Biochemist: The target is the UPF0125 protein BA177_10230, from Gammaproteobacteria: MSDDATVDLEVEVVFALPDRQVLKAVTVPAGSSVDDAIDQSAIRALFPDIDLNVLATGVWGQPVKRSQLLRNGDRVEIYRSLLMDPREARRQLAEHGRAMGQKPADP

The starting design, our first template, is a 69-residue minibinder: DPAARAAAERLARRYFEEVAEGRGDDPELVERAVELLIRSGMMILFLYPGDEAAGRQVARTLLDYFFGR

Predicted structure:
């Protein structure tokens, strides 16, 4: 059998917003990249208002390029706004709370 | 699932505390990191935390990203 020689990787792809968190388990061939796993997960379709293509990525917390090759057990993480200016991040958090119209809706 | 979320929060707090202590960061930074983790939705990274080394690496990177390191 060539099952072992056809090394399939079991990986995950995760992206989160304050109100929606998605983790997808995907199987990809050996030699697949971070971007290949993101494609295979179909996660972009779940967030049509956000261009996930321009966001930073990492594997188990290690920032990586989208061309980085995967290993079995990798978790691809797509980071939203984690590198922005702290003042801008604080402004966006306040904006989300204000958009709900009440302060206690998201304690 | 509230129980799973509470367990993930406790795990994330533990990793943030360990990383922050090793770096000499202010303990109040940990509480702010947990708040940002929750409000950003990134607590999911600790629902399925991987092994201990992976969990600490995730916590280290999130501290850097949240606070501009």
């Amino acid at each position: 059998m060539s099952d072992d020689a056809t090394v399939d990787l079991e990986v995950e792809v995760v992206f989160a917003l304050p109100d929606r968190q998605v983790l997808k388990a995907v199987t990809v061939p050996a030699g697949s990249s971070v971007d290949d796993a993101i494609d295979q997960s179909a996660i972009r379709a779940l967030f049509p208002d956000i261009d996930l293509n321009v966001l930073a990525t990492g594997v188990w917390g290690q920032p990586v390029k989208r061309s980085q090759l995967l290993r079995n057990g990798d978790r691809v993480e797509i980071y939203r706004s984690l590198l922005m200016d702290p003042r801008e991040a604080r402004r966006q958090l306040a904006e989300h709370g204000r958009a709900m119209g009440q302060k206690p809706a998201d304690p | 699932d509230p129980a799973a979320r509470a367990a993930a929060e406790r795990l994330a707090r533990r990793y943030f505390e360990e990383v922050a202590e090793g770096r000499g960061d202010d303990p109040e930074l940990v509480e702010r990191a947990v708040e940002l983790l929750i409000r950003s939705g990134m607590m999911i990274l600790f629902l399925y935390p991987g092994d201990e080394a992976a969990g600490r690496q995730v916590a280290r990177t999130l501290l850097d990203y949240f606070f501009g390191r």

Where does it sit?

Structural biologist: Across target strands bearing Val14, Gln21, Arg75, Glu77 and Tyr79, reaching loop residues Trp60, Gly61 and Arg80 and helical Leu82. Every structure and outcome we discuss is computed rather than measured. Mutations are always in the binder, and each variant is compared with the template, the best design so far.

Biochemist: Explain what Ile44→Leu does to binding.

Structural biologist: It impairs predicted binding. Ile44, in binder helix 3, rests against target Val14 and Gln21, whereas the variant has no reliable placement. Leucine is similarly greasy, so shape may matter here.

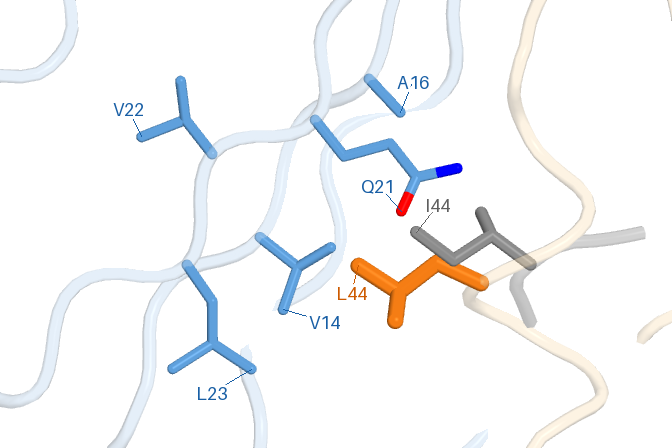
Ile44→Leu, with the old side chain gray, the new one orange, and target residues including Val14 and Gln21 blue. Here and below, any dashes link polar atoms that lie close in one sampled model; some don't hold up in repeat predictions, and the text doesn't count them.

Biochemist: Claim: the Gln57→Met variant binds better than the template. Agree or disagree?

Structural biologist: Disagree; it is predicted to bind worse. Gln57, in binder helix 4, touches target Gly61. That spot may prefer a polar side chain, though the variant's placement is too uncertain to tell.

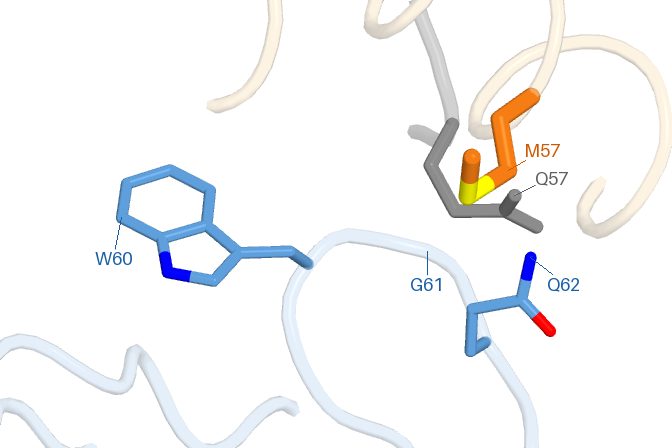
Gln57→Met, with target Trp60, Gly61 and Gln62.

Biochemist: How would binding shift with Tyr65→Ala?

Structural biologist: It is expected to weaken. This helix 4 ring lies against target Tyr79 and Leu82. Alanine presumably cannot reach them, and no convincing complex emerges.

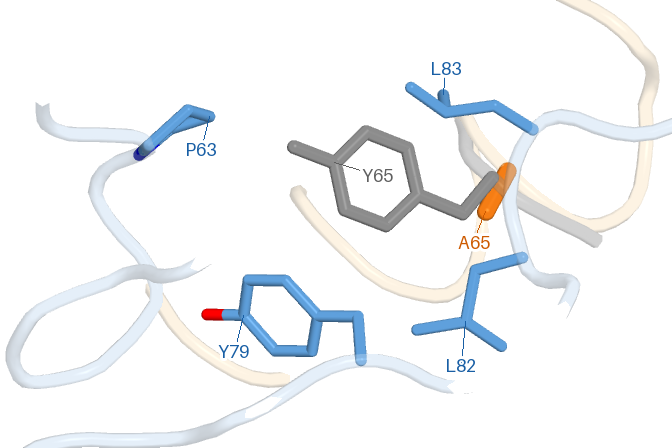
Tyr65→Ala overlaid on the earlier pose, with target Tyr79 and Leu82.

Biochemist: Would you keep the Ala54→Leu variant or drop it?

Structural biologist: Drop it; modelled binding suffers. Ala54, in binder helix 4, nestles against target Trp60. Leucine may be too bulky, although there is no dependable pose to show a clash.

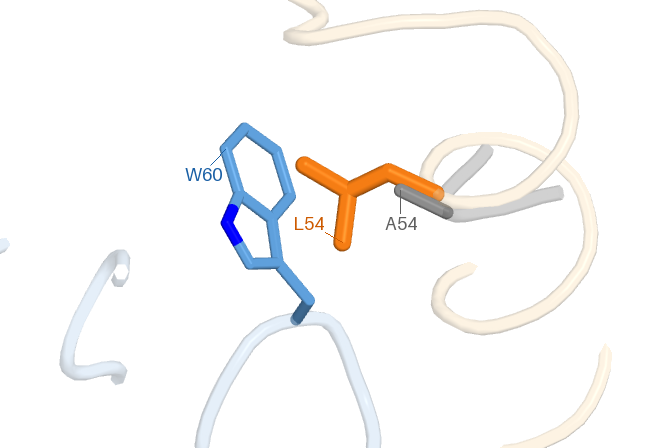
Ala54→Leu overlaid on the earlier pose, with target Trp60.

Biochemist: Is Ile44→His + Ala54→Leu likely to make the binder stickier?

Structural biologist: No, the prediction is less sticky, with docking unresolved. A polar ring replaces the hydrocarbon beside target Val14, and the leucine facing target Trp60 is already unfavorable alone, so histidine's share is unclear.

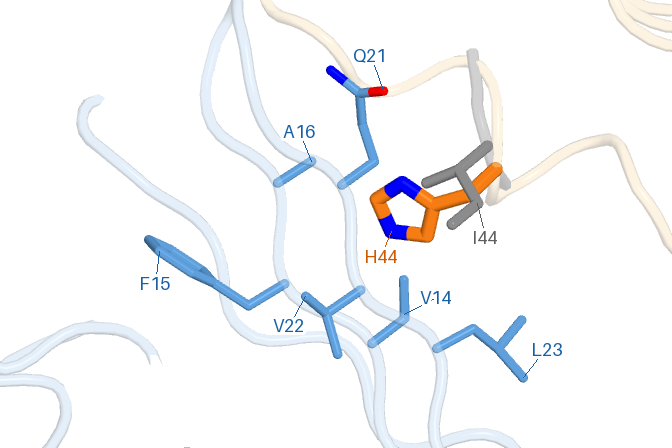
Ile44→His overlaid on the earlier pose, with target Val14 and Gln21.

Biochemist: Does the Ser40→Trp variant hold onto the target as well as before?

Structural biologist: No, its predicted hold is poorer. Ser40, in binder helix 2, hydrogen-bonds through its backbone to target Arg80. A large indole might obstruct that close approach, but the variant cannot be placed reliably.

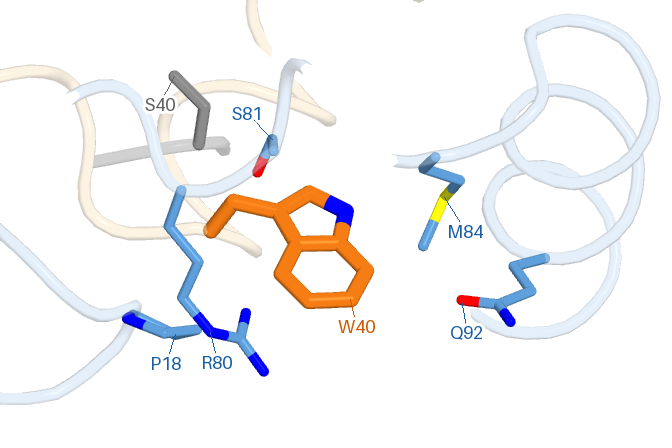
Ser40→Trp, with target Pro18 and Arg80.

Biochemist: What does Leu45→Glu do to binding?

Structural biologist: It impairs computed binding. Leu45, in binder helix 3, leans on target Arg75 and Glu77, its backbone bonding to that arginine. The variant finds no clear pose, perhaps because it trades hydrophobic packing for a negative charge near Glu77.

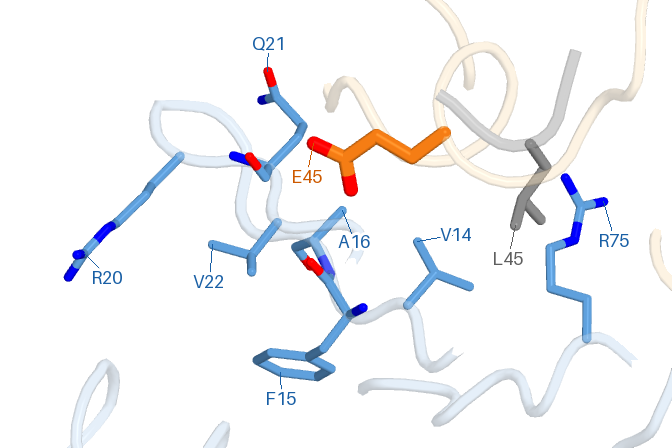
Leu45→Glu overlaid on the earlier pose, with target Val14 and Arg75.

Biochemist: Claim: Ile44→Pro + Gln57→Arg beats the template. Agree?

Structural biologist: Disagree; predicted binding is worse. The original residues touch target Val14, Gln21 and Gly61, and the new arrangement is uncertain. Proline could distort helix 3, but neither mutation is isolated.

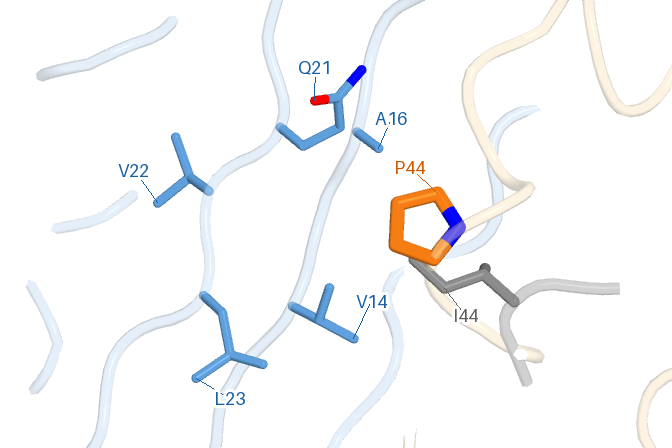
Ile44→Pro, with target Val14 and Gln21.

Biochemist: How would binding shift with Tyr48→Arg + Tyr65→Arg?

Structural biologist: It is predicted to strengthen greatly, making this the new template. Arg48, in a binder loop, keeps the backbone hydrogen bond to target Arg75 and adds a salt bridge to target Glu12, which tyrosine cannot form. Binder Arg65 still lies along target Tyr79 and Leu82 and adds a hydrogen bond to the target's Arg80 backbone. These gains apparently outweigh binder Thr61 losing touch with target Pro63, though the credit cannot be divided.

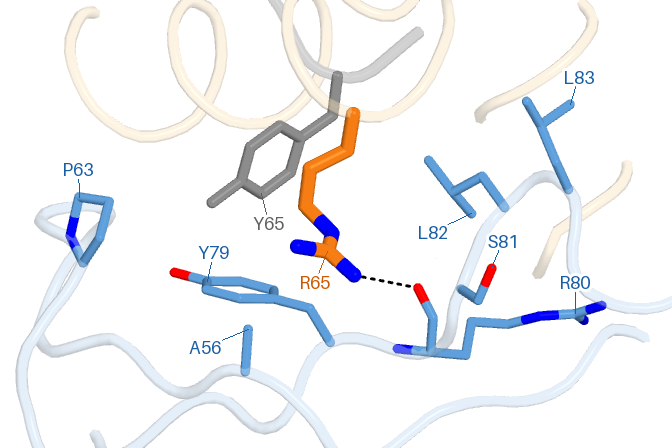
Tyr65→Arg, with target Tyr79, Arg80 and Leu82.

Biochemist: Keep or drop Leu45→Phe + Arg48→Tyr?

Structural biologist: Drop it; computed binding suffers badly. Tyrosine forfeits the salt bridge to target Glu12, while phenylalanine keeps target Val14 but trades packing against Arg75 and Glu77 for Tyr79. The binder shifts, and its Arg65 loses the bond to target Arg80. Lost charge pairing is plausibly one cause.

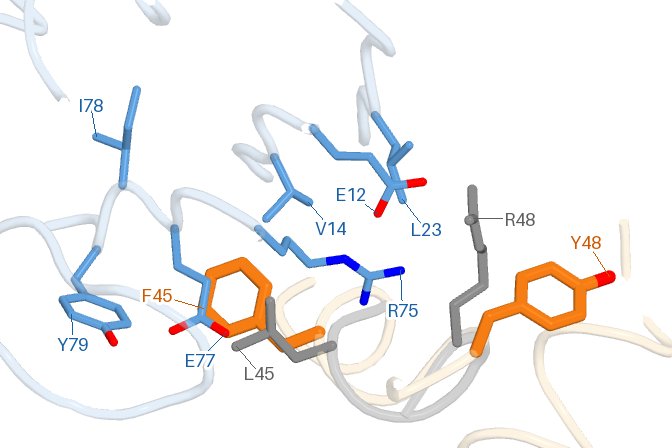
Leu45→Phe + Arg48→Tyr, with target Glu12, Val14, Arg75 and Tyr79.

Biochemist: Is Phe66→Tyr likely to make it stickier?

Structural biologist: Yes, it is predicted to be stickier, and it joins the template. This helix 4 ring stays against target Leu82, and the added hydroxyl presumably supplies its new hydrogen bond to the target's Arg80 backbone. Binder Arg65 gives up its own bond there, while binder Ile44 gains contact with target Gln21.

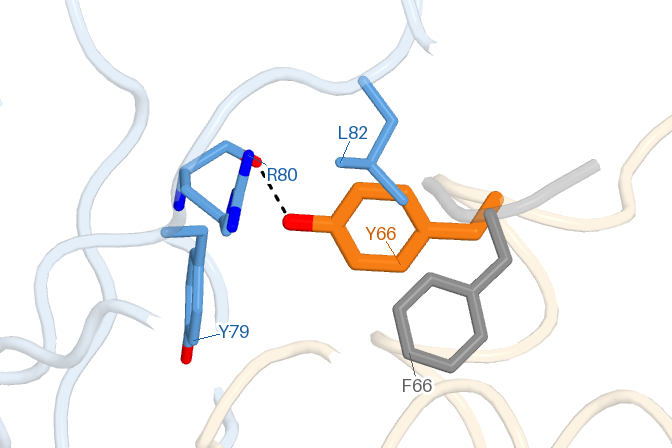
Phe66→Tyr, with target Tyr79, Arg80 and Leu82.

Biochemist: Does the Arg39→Met + Ile44→Ser variant hold on as well?

Structural biologist: No, its modelled hold is far weaker. Binder position 39, in helix 2, goes from grazing target Pro18 to contacting target His96. Serine keeps target Gln21 but loses Val14. Binder Leu45 also leaves that valine, and binder Thr61 and Arg65 leave target Tyr79, suggesting looser packing across the strands.

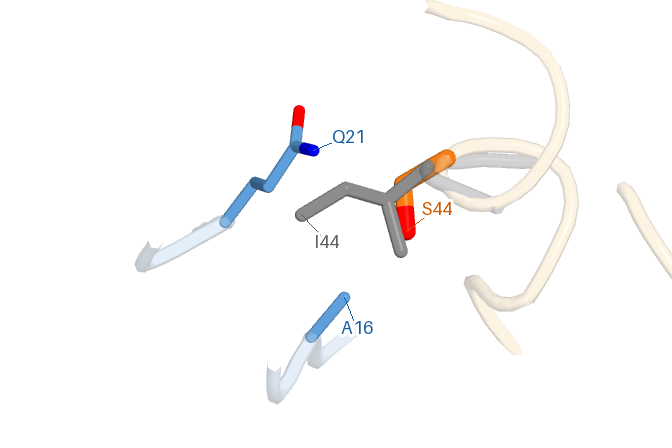
Ile44→Ser, the old binder overlaid on the new pose, with target Ala16 and Gln21.

Biochemist: Explain the effect of Met42→Gln + Ile44→His.

Structural biologist: It sharply impairs predicted binding. Binder Met42 only brushes target Ala16 and Arg80, while Ile44 covers target Val14 and Gln21. Making both helix 3 positions polar may cost hydrophobic packing, but no trustworthy pose confirms it.

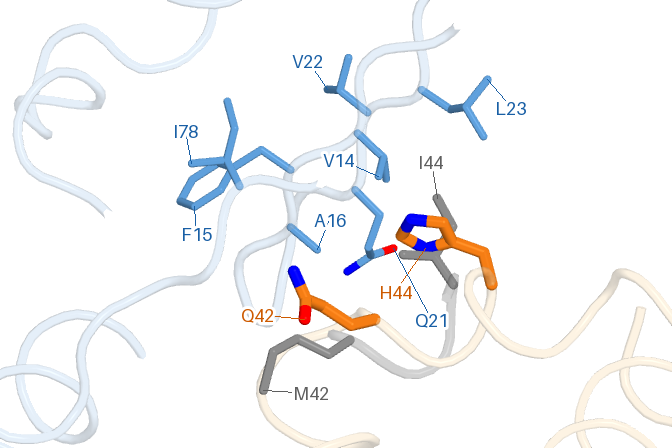
Met42→Gln + Ile44→His overlaid on the earlier pose, with target Val14, Ala16 and Gln21.

Biochemist: Claim: Leu36→Glu makes a better binder. Agree or disagree?

Structural biologist: Disagree; it is computed to bind far worse. Leu36, in binder helix 2, meets target Leu82. Glutamate merely skims target Leu83, and binder Leu45 loses target Val14. A carboxylate probably suits this greasy patch poorly.

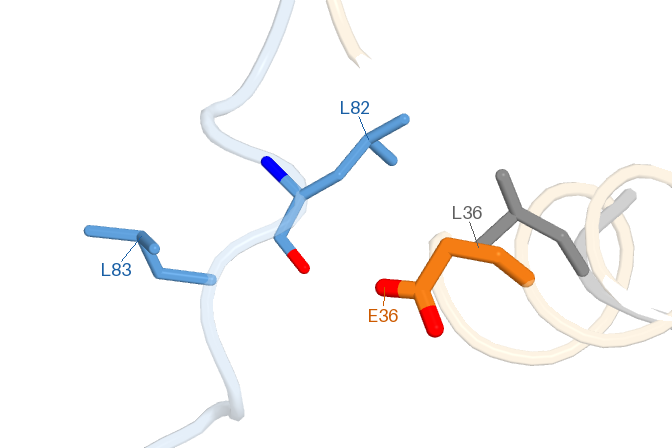
Leu36→Glu, with target Leu82 and Leu83.

Biochemist: How would binding shift with Asp1→Ser?

Structural biologist: It is predicted to strengthen, so the template takes Ser1. The mutation removes a negative charge at the binder's N-terminus, but neither residue steadily touches the target, so the contacts don't explain the gain.

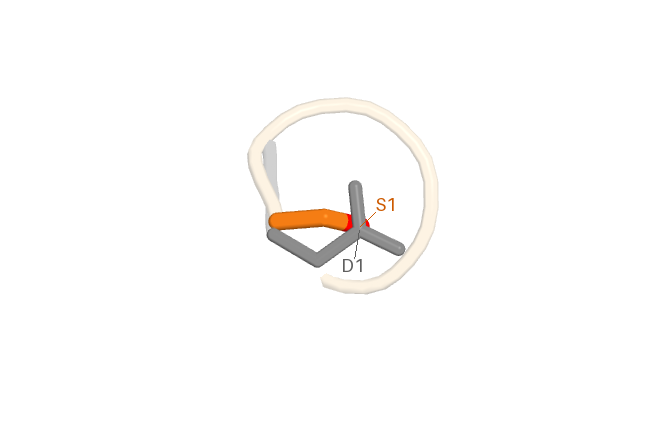
Asp1→Ser, the old binder overlaid on the new pose, with no target residue close enough to draw.

Biochemist: Would you keep Arg32→Phe + Arg65→Ala?

Structural biologist: Drop it; predicted binding suffers greatly. Binder position 32, in helix 2, exchanges a glancing touch on target His96 for packing against target Leu93, while alanine loses target Tyr79. The binder moves and picks up other contacts, but its Tyr66 loses the bond to target Arg80. The new contacts apparently cannot compensate.

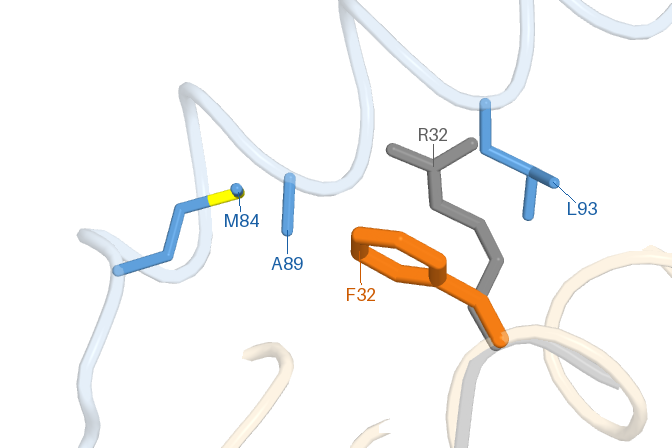
Arg32→Phe, the old binder overlaid on the new pose, with target Met84, Ala89 and Leu93.

Biochemist: Is Arg65→Gln likely to make it stickier?

Structural biologist: No, it is expected to be much less sticky. Arginine lies against target Tyr79, whereas glutamine only grazes target Pro63, though binder Gln57 gains target Gln62. Tyrosine and arginine both reach that ring, and alanine and glutamine do not, so reach seems important.

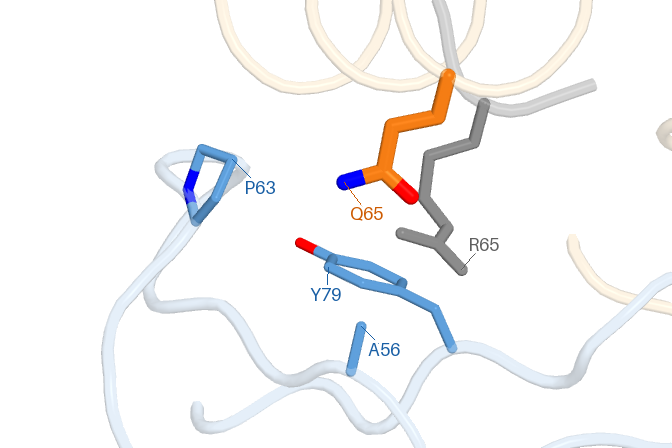
Arg65→Gln, with target Pro63 and Tyr79.

Biochemist: Does Glu35→Met + Tyr66→Phe hold on as well as the template?

Structural biologist: No, its predicted hold is far poorer. Binder position 35, in helix 2, goes from no steady contact to touching target Leu93, and the pose shifts. Phenylalanine keeps target Leu82 but loses the bond to target Arg80. That fits the hydroxyl's earlier benefit, although methionine may share the blame.

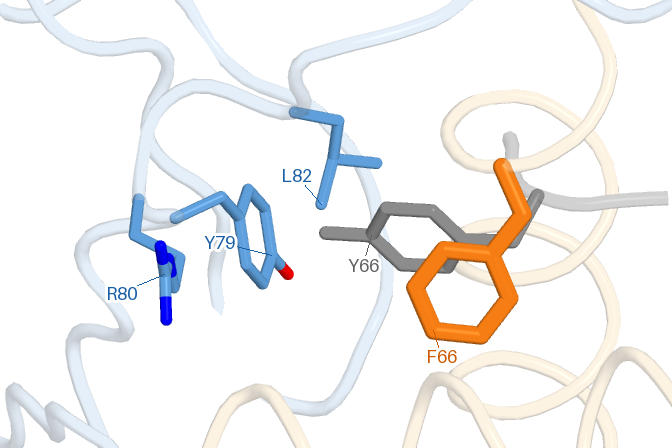
Tyr66→Phe, with target Tyr79, Arg80 and Leu82.

Biochemist: What does Arg39→Glu + Leu45→Ser do?

Structural biologist: It severely impairs modelled binding, leaving the placement unresolved. Binder Arg39 hardly reaches target Pro18, whereas Leu45 sits against target Val14 and Glu77. Small, polar serine probably sacrifices that packing, though the charge reversal could also matter.

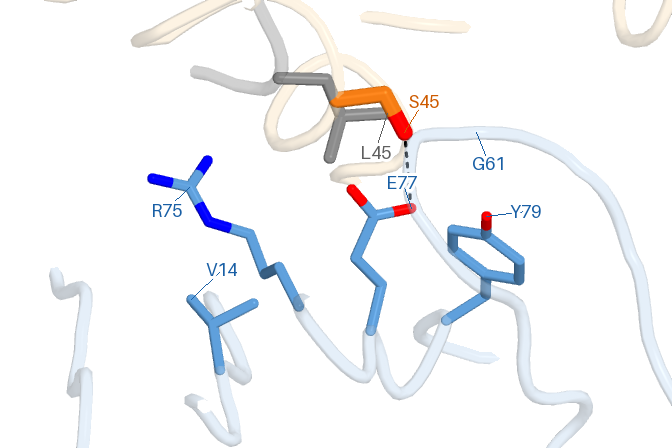
Leu45→Ser, with target Val14, Arg75 and Glu77.

Biochemist: Which design ranks highest overall?

Structural biologist: The one carrying Asp1→Ser + Tyr48→Arg + Tyr65→Arg + Phe66→Tyr. It has a confidently modelled interface and is predicted to bind far better than the start. Its sequence is: SPAARAAAERLARRYFEEVAEGRGDDPELVERAVELLIRSGMMILFLRPGDEAAGRQVARTLLDRYFGR

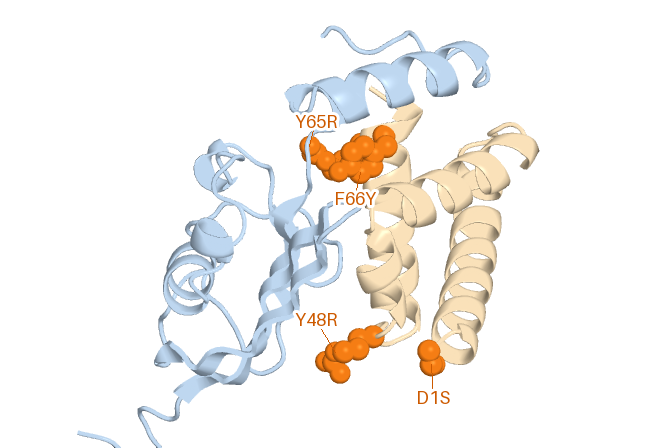
The final complex, with the target pale blue, the binder pale orange, and side chains that differ from the start as orange spheres.

Biochemist: So what does this target want from a binder?

Structural biologist: The predictions favor aliphatic packing supported by well-placed polar bonds. Binder Ile44 and Leu45 cover target Val14, and binder Leu36 meets target Leu82. Binder position 48 favors a positive charge to pair with target Glu12. Position 65 favors a long side chain such as arginine against target Tyr79, and position 66 a tyrosine that both touches target Leu82 and bonds to the target's Arg80 backbone. Binder Ala54, Gln57, Val58 and Thr61 fit against the target loop at Trp60 and Gly61.

They disfavor acidic replacements for binder Leu36 or Leu45, bulk at 40 or 54, methionine at 57, shorter side chains at 65, and even a change of branching at 44. Variants with new hydrophobic contacts to target Leu93 or His96 also fare worse, though each carries a second mutation, suggesting that such contacts are no substitute for the central ones.